What a Bacillales core-binding domain asks of a small binder

What does the binder have to cover? The surface is mostly polar and rich in positive charge: helices lined with lysine, arginine, asparagine and threonine, a loop beside them, and a strand edge that offers isoleucine. The target is a core-binding (CB) domain-containing protein from Bacillales, and the sequence shown may be only one domain of it.

Target: MLLKFAFKDFLDDRKFKNTTQKNIRNYQTLLGEFVNYCNDHEIVTVEDITQSRVRDYLIFCQDKGNQAGTINTKLLRIRAFLNYIVECEVIKSNPAQKVKFQKTDIKIVECSDEQIRITRAE

The binder is an 86-residue minibinder.

Starting binder: SELLELVEELNKEGFVVYSYEVFDDDDGSESLAVAYENKNNEQLGVYLEKDKNGKFRLYFDDDVDEEFDSLKELIRAFVERVKKLQ

Structure prediction before any mutation:
Amino acid sequence: MLLKFAFKDFLDDRKFKNTTQKNIRNYQTLLGEFVNYCNDHEIVTVEDITQSRVRDYLIFCQDKGNQAGTINTKLLRIRAFLNYIVECEVIKSNPAQKVKFQKTDIKIVECSDEQIRITRAE
Amino acid sequence: SELLELVEELNKEGFVVYSYEVFDDDDGSESLAVAYENKNNEQLGVYLEKDKNGKFRLYFDDDVDEEFDSLKELIRAFVERVKKLQ
């Protein structure tokens, strides 16, 4: 299944489920970047997406200066997309399932004073 | 952002929060994405929106939204739901 068609089909599924336009724009932005990365690396079908290729994309984002919070959000959106593709029975398992979150040094800036934080809202 | 109360609640309930990201729009709407680990060591996501009209929406794993009139109601529903999924 062509990755561009699968991406369109996923966005249509989210629209059918009454997802807000804001949430759909977030999917378009974050997944759209992933889809463009895949096209640039000759990954043109959903079946060509592997765990190592998902990880390579996230490393590429990290090398561009994305923080761990952004990397983890991108991973969550990729997992949601590929879970949909598994649900459609186009692929057998989600290749992003075993890719782990990155730990962050940045903490909640408006958190209660009961916890010690690495960073603060200033 | 008031939305960060969800992250505080995850911490109080003993979940590991890996990261969060707040998104603001020009129209005054906000959203929050949280990457966390449940008590079964599953890495999960929750997405929370406050629209310009003050309505709150909860996106939880791959589930479609639940809409709430207040953040307090949303947090109660979220906590109840994550406890059932343990």

How does this start hold on? The binder's Tyr47, Glu49 and Tyr59 meet the target's helix around Thr20 and Asn23, while its Asp25 forms salt bridges with Lys22 and Arg25. Its Ser19 and Glu21 hydrogen-bond to Asn72, Thr70 and Thr73, and its Tyr18 and Gln43 lie against the loop at Phe101.

Everything here, structures and binding effects alike, is computed; no binder was made or tested. In each round, substitutions are tried on the current lead, which is replaced only by a variant predicted to be stronger.

1. What happens if the binder takes Ser1 to Pro at its first residue, with Glu30 to Gln and Tyr36 to Lys in strand 2? This variant is expected to be a weaker binder, so the start remains the current lead. Ser1 had no lasting contact with the target, and Glu30 and Tyr36 only grazed Lys22 and Phe101; the replacements hold nothing. The binder also shifts, and Glu21 trades its bonds to Thr70 and Thr73 for one to the backbone of Gly69. That loss may matter, but the contacts do not say which substitution causes it.

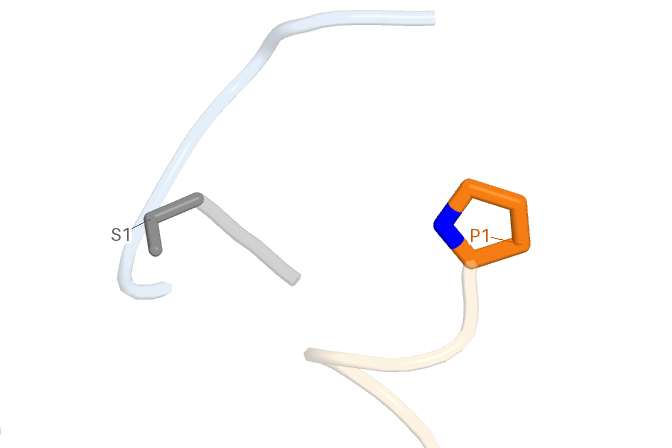
Ser1 to Pro, with the old side chain gray, the new one orange and the old binder laid onto the new pose; target residues would be blue, but none is close enough to be drawn. These views use one predicted model apiece and draw its polar contacts as dashes; a bond that most other predictions lack is treated as absent in the text.

2. Can strand 3 accept Leu44 to Ala together with Glu49 to Lys? The pair is expected to be a much weaker binder, and the lead stands. Leu44 only brushed the target's Leu76 and Phe101, but Glu49 hydrogen-bonded to Thr20 and to the backbone of Asn23. The variant has no reliable modelled pose, so its new contacts cannot be read. One likely problem is that Lys49 brings positive charge to a neighborhood that already holds the target's Lys22.

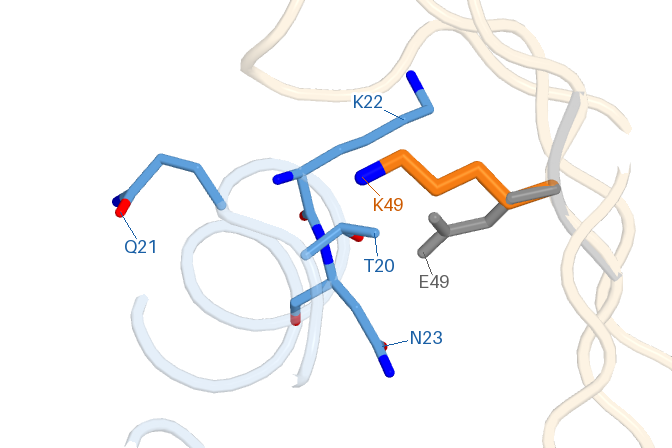
Glu49 to Lys, laid onto the earlier design's pose, with the target's Thr20, Gln21, Lys22 and Asn23.

3. What if Ser1 becomes Asn, Leu44 becomes Met and, in strand 4, Arg57 becomes Asp? The result is expected to be a much weaker binder; the lead is unchanged. Asn1 touches nothing, and Met44 grazes the same residues as Leu44. Arg57, however, had bonded to the backbone of Asn18 and rested on Thr20, whereas Asp57 just skims Thr20, probably because it is shorter. Tyr59 also loses Thr19, and Asp62 loses its backbone bond to Arg14.

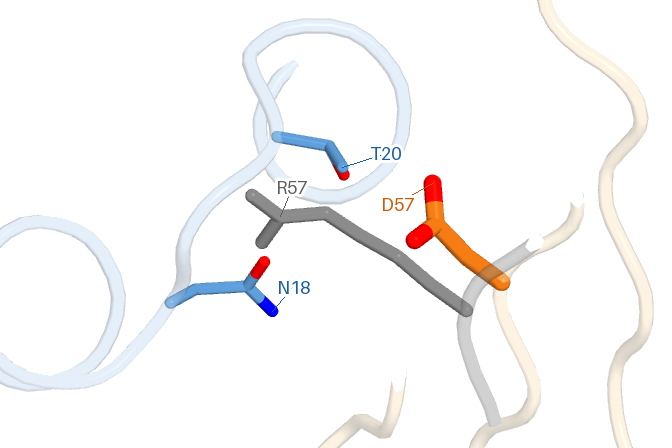
Arg57 to Asp, with the target's Asn18 and Thr20.

4. How does the binder take Val34 to Pro in strand 2 and Tyr59 to Trp in strand 4? Again, a much weaker binder is expected, and the lead is kept. Val34 made only light contact with Leu76. Tyr59 did more, lying against Thr19 and Asn23 and hydrogen-bonding to Thr20. No trustworthy pose emerges for the variant. Proline is a poor fit for most strands, which may contribute, but the two substitutions cannot be separated.

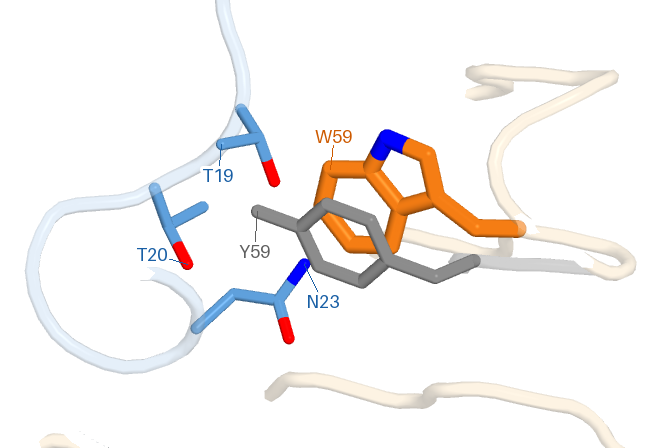
Tyr59 to Trp, with the target's Thr19, Thr20 and Asn23.

5. Suppose Val7 in helix 1 becomes Gln, Ser19 in strand 1 becomes Ile, and Tyr47 in strand 3 becomes Val: is that an improvement? No, it is expected to be a much weaker binder, and the lead holds. Val7 was not in steady contact, but Ser19 hydrogen-bonded to Asn72 and Tyr47 lay against Asn23 and Arg77. The new pose is too uncertain to read. Isoleucine's side chain cannot hydrogen-bond as serine's does, which may be part of the cost.

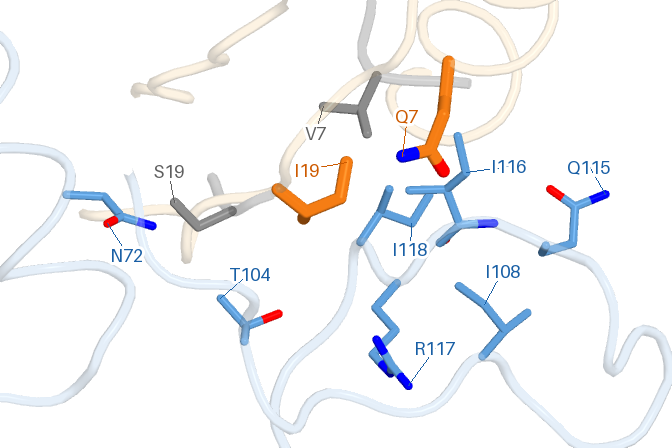
Ser19 to Ile and Val7 to Gln, with the target's Asn72, Thr104, Ile108, Gln115, Ile116, Arg117 and Ile118.

6. What do two small changes do, Val7 to Ile in helix 1 and Ser31 to Ala in strand 2? Together they are expected to give a stronger binder, and both carry forward in a new lead. Ile7 now reaches the target's Ile108, which Val7 did not, while Ala31 keeps the contact with Lys22 that Ser31 had. The larger nonpolar side chain at 7 plausibly helps, though the pair was tested only together.

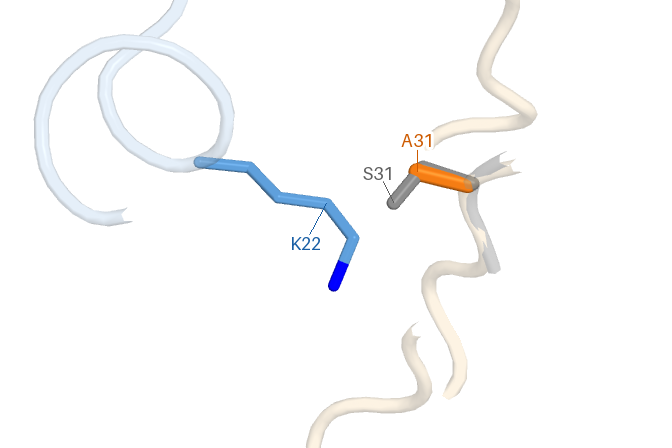
Ser31 to Ala, with the target's Lys22.

7. Would Ile7 to Val and Asn11 to Lys in helix 1, plus Asp25 to Glu in strand 1, be tolerated? This triple is expected to be a much weaker binder, leaving the lead in place. Ile7 and Asn11 both touched Ile108; Val7 and Lys11 do not. Glu25 keeps the salt bridge to Lys22 but loses the one to Arg25. Fewer contacts on both the nonpolar and the charged side fit the drop, without showing which substitution weighs most.

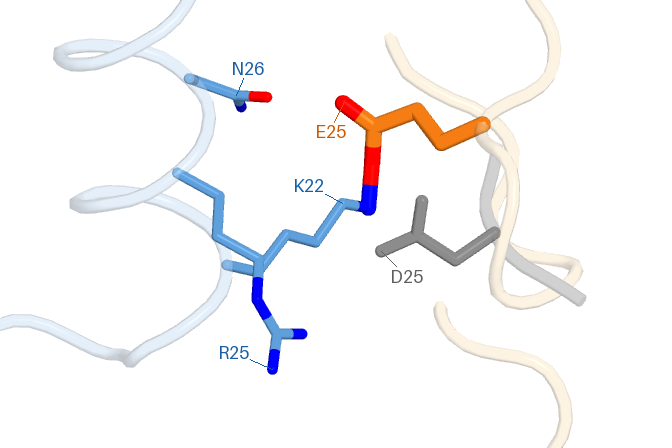
Asp25 to Glu, with the target's Lys22, Arg25 and Asn26.

8. What if helix 1 gets Asn11 to Leu while strand 4 gets Arg57 to Tyr? The variant is expected to be a weaker binder, so neither is adopted. Leu11 does gain ground, touching Ile108, Ile116 and Ile118. But the binder shifts: Tyr57 sits on Lys22 instead of Thr20, and Glu21 loses Thr70 and Thr73. The nonpolar gain perhaps fails to repay those polar losses.

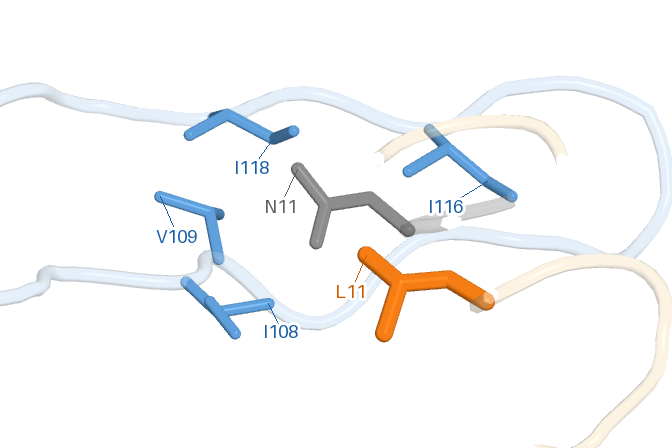
Asn11 to Leu, with the target's Ile108, Val109, Ile116 and Ile118.

9. And if the same two substitutions, Asn11 to Leu and Arg57 to Tyr, come with Glu30 to Val in strand 2? Now a stronger binder is expected, and all three enter the new lead. Tyr57 rests on Thr20, Glu21 keeps its threonines, and Phe23 gains a backbone bond to Lys22 and contact with Thr73. Leu11 merely grazes Ile108, and Asp62 loses Arg14 and Ala80. Val30 is the only difference from the previous variant, yet it touches Lys22 as lightly as Glu30 did, so its direct contacts do not explain the benefit.

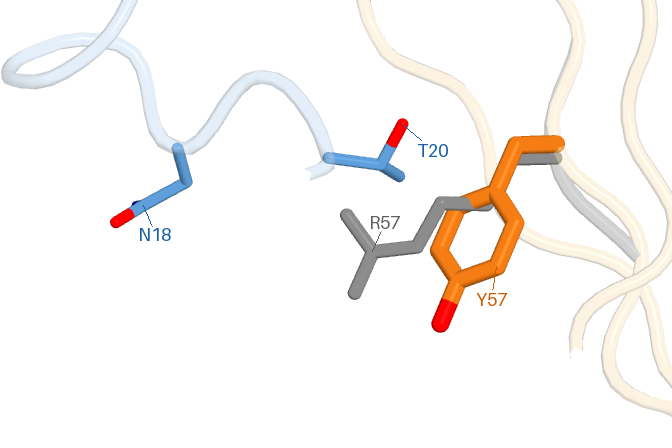
Arg57 to Tyr, with the target's Asn18 and Thr20.

10. Does strand 3 welcome a larger ring, Tyr47 to Trp, alongside Glu49 to Asn? The pair is expected to be a much weaker binder, and the lead remains. Trp47 keeps Arg77 and gains Tyr27 and Leu76, but gives up Asn23. Asn49 moves its hydrogen bond from Thr20 to Thr19 and leaves Lys22. The binder shifts, and Glu21 loses Thr70. Losing glutamate's negative charge beside Lys22 is one plausible cost.

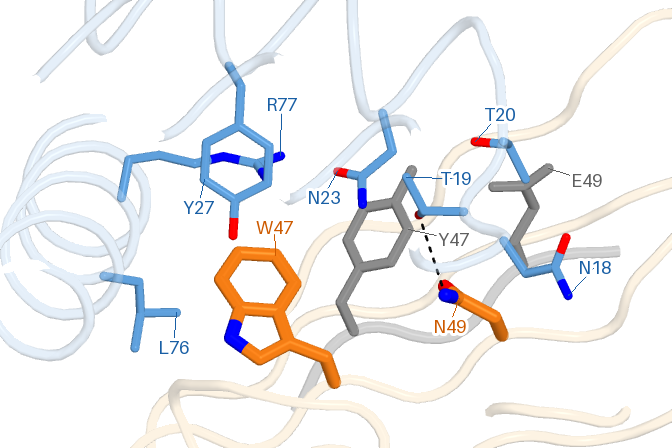
Tyr47 to Trp and Glu49 to Asn, with the target's Asn18, Thr19, Thr20, Asn23, Tyr27, Leu76 and Arg77.

11. What about Ser19 to Met in strand 1 with Tyr47 to Gln in strand 3? A much weaker binder is expected, and the lead does not move. At stake were Ser19's hydrogen bond to Asn72 and Tyr47's contact with Asn23 and Arg77. The variant's pose is not dependable enough to show what replaces them. Glutamine has no aromatic ring to offer in tyrosine's place, a possible factor.

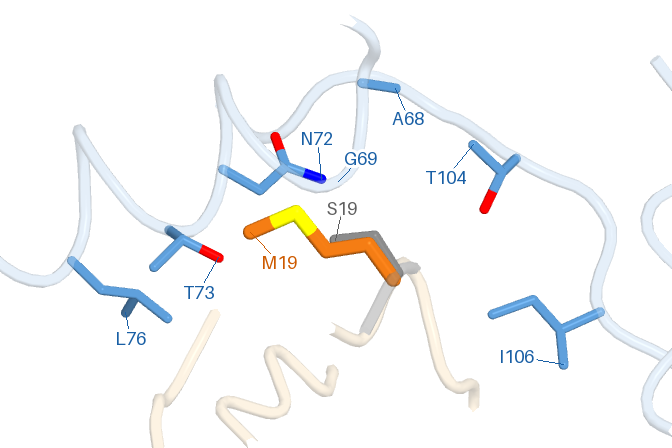
Ser19 to Met, laid onto the earlier design's pose, with the target's Ala68, Gly69, Asn72, Thr73, Leu76, Thr104 and Ile106.

12. Can leucine stand in twice, as Tyr18 to Leu in strand 1 and Gln43 to Leu in strand 3? This double change is expected to be a much weaker binder, so the lead survives. Leu18 keeps Phe101 but loses Lys103 and the backbone bond to Thr104. Leu43 retains its backbone bond to Arg79 but drops Lys100 and the side-chain bond to the backbone of Phe101. Leucine's side chain cannot hydrogen-bond, which likely hurts at 43.

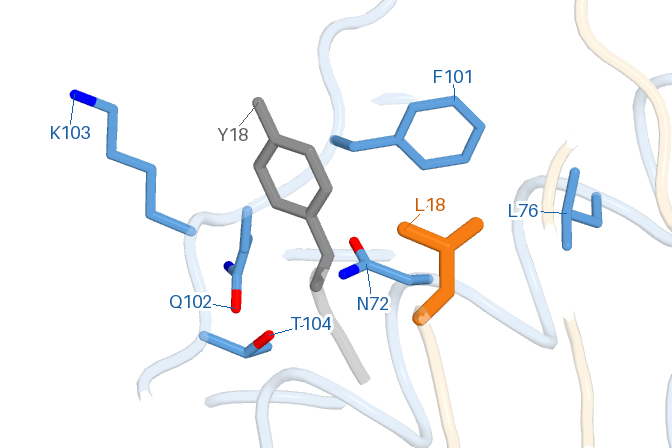
Tyr18 to Leu, with the target's Asn72, Leu76, Phe101, Gln102, Lys103 and Thr104.

13. What if two side chains shrink, Tyr20 to Ala in strand 1 and Glu49 to Asp in strand 3? The outcome is expected to be a much weaker binder, and the lead stays. Ala20 hardly meets Ile106, where Tyr20 lay firmly. Asp49 keeps Lys22 but loses Thr20. New polar contacts appear, including a salt bridge from Asp27 to Arg25, yet they do not rescue the prediction. Reduced reach at both sites is a reasonable inference.

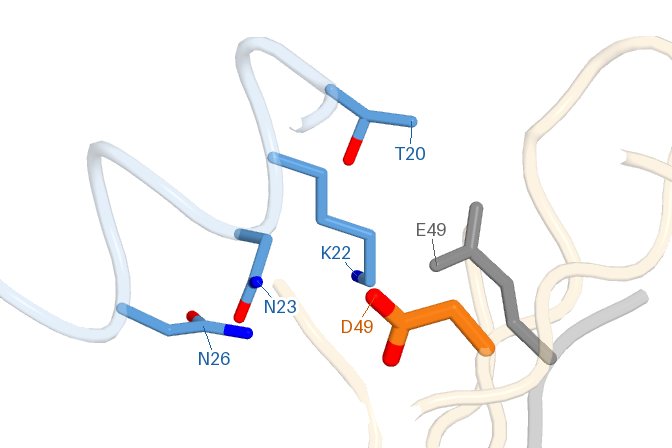
Glu49 to Asp, with the target's Thr20, Lys22, Asn23 and Asn26.

14. Strand 2 again: what follows from Val30 to Glu and Tyr36 to Leu? The variant is expected to be a much weaker binder, and Val30 and Tyr36 are retained. Both made only light contact, with Lys22 and Phe101, and their replacements make none that lasts. The binder shifts, Glu21 loses Thr70 and Thr73, and Ser19 moves toward Gln102 and Lys103. Why such modest sites should matter so much is not clear from the contacts.

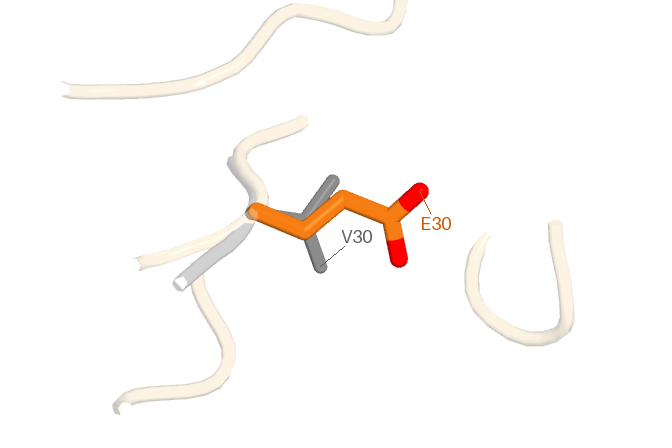
Val30 to Glu, with the old binder laid onto the new pose and no target residue close enough to be drawn.

15. What if Leu4 in helix 1 becomes Val, while Tyr47 and Tyr57, in strands 3 and 4, both become Gln? It is expected to be a much weaker binder, and the lead persists. Val4 picks up Ile116, and Gln47 hydrogen-bonds to Arg77. But Asn23 loses its contact with residue 47, Gln57 no longer holds Thr20, and Asp25 loses its salt bridge to Arg25. Removing two aromatic rings probably costs more than the new contacts return.

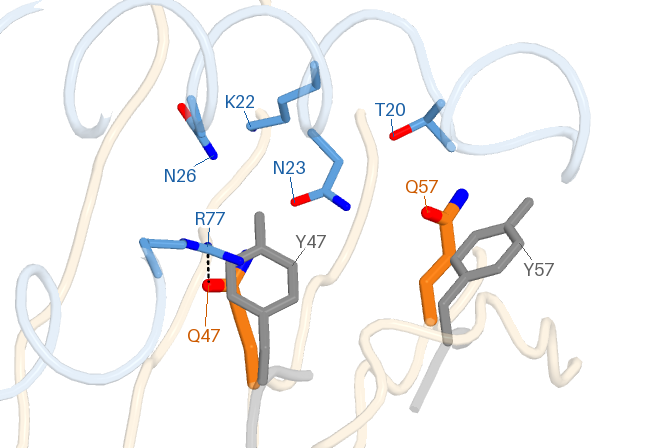
Tyr47 to Gln and Tyr57 to Gln, with the target's Thr20, Lys22, Asn23, Asn26 and Arg77.

16. Finally, what do Lys12 to Arg in helix 1 and Asp65 to Lys in a loop achieve? They are expected to make a stronger binder, and both join the lead. Arg12 now lies against Ile116, where Lys12 had no steady partner. Asp65 only skimmed Lys17 and Asn18; Lys65 hydrogen-bonds to the backbone of Asn18, perhaps aided by its longer side chain. Less happily, Asp63 comes near the target's Glu87, which is also negative.

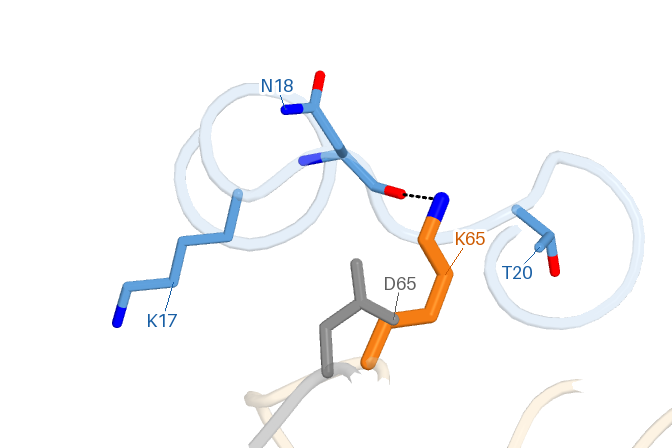
Asp65 to Lys, with the target's Lys17, Asn18 and Thr20.

Which design is the best overall? It is this last lead, expected to be a much stronger binder than the start. It carries Ile7, Leu11, Arg12, Val30, Ala31, Tyr57 and Lys65.

Final binder: SELLELIEELLREGFVVYSYEVFDDDDGSVALAVAYENKNNEQLGVYLEKDKNGKFYLYFDDDVKEEFDSLKELIRAFVERVKKLQ

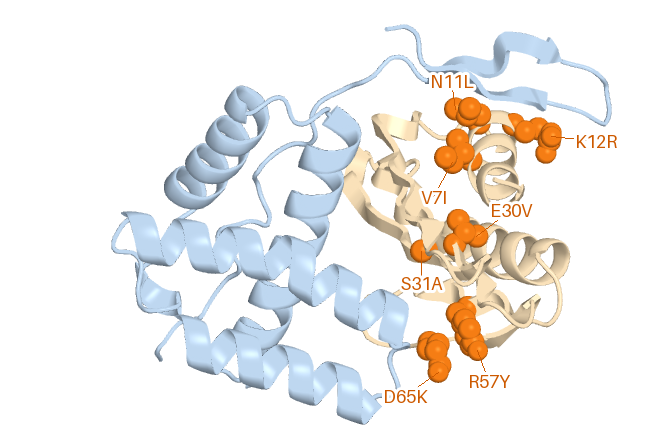
The whole final complex, with the target pale blue, the binder pale orange and the side chains that differ from the start shown as orange spheres.

So what does this target want from a binder? Along helix 1, the predictions favor nonpolar side chains at 7 and 11, facing the target's isoleucines, with arginine at 12. In the strands, they favor keeping Tyr18, Tyr20, Tyr47 and Tyr59, Ser19 against Asn72, and Gln43 at the Phe101 loop. Glu49 looks hard to replace: lysine, asparagine and aspartate all appear in much weaker variants. Asp25 suits Lys22 and Arg25, and Glu21 should keep its threonines, since every variant that loosens them is predicted to be weaker. Position 57 needs reach: arginine and tyrosine serve, while aspartate and glutamine lose their grip. Lysine at 65 and valine at 30 are favored too, the latter for reasons the contacts leave open. What is best avoided is trimming the tyrosines, putting positive charge at 49, or placing greasy side chains at 19. Most of these substitutions were tried in company, so each lesson is a lean, not a proof.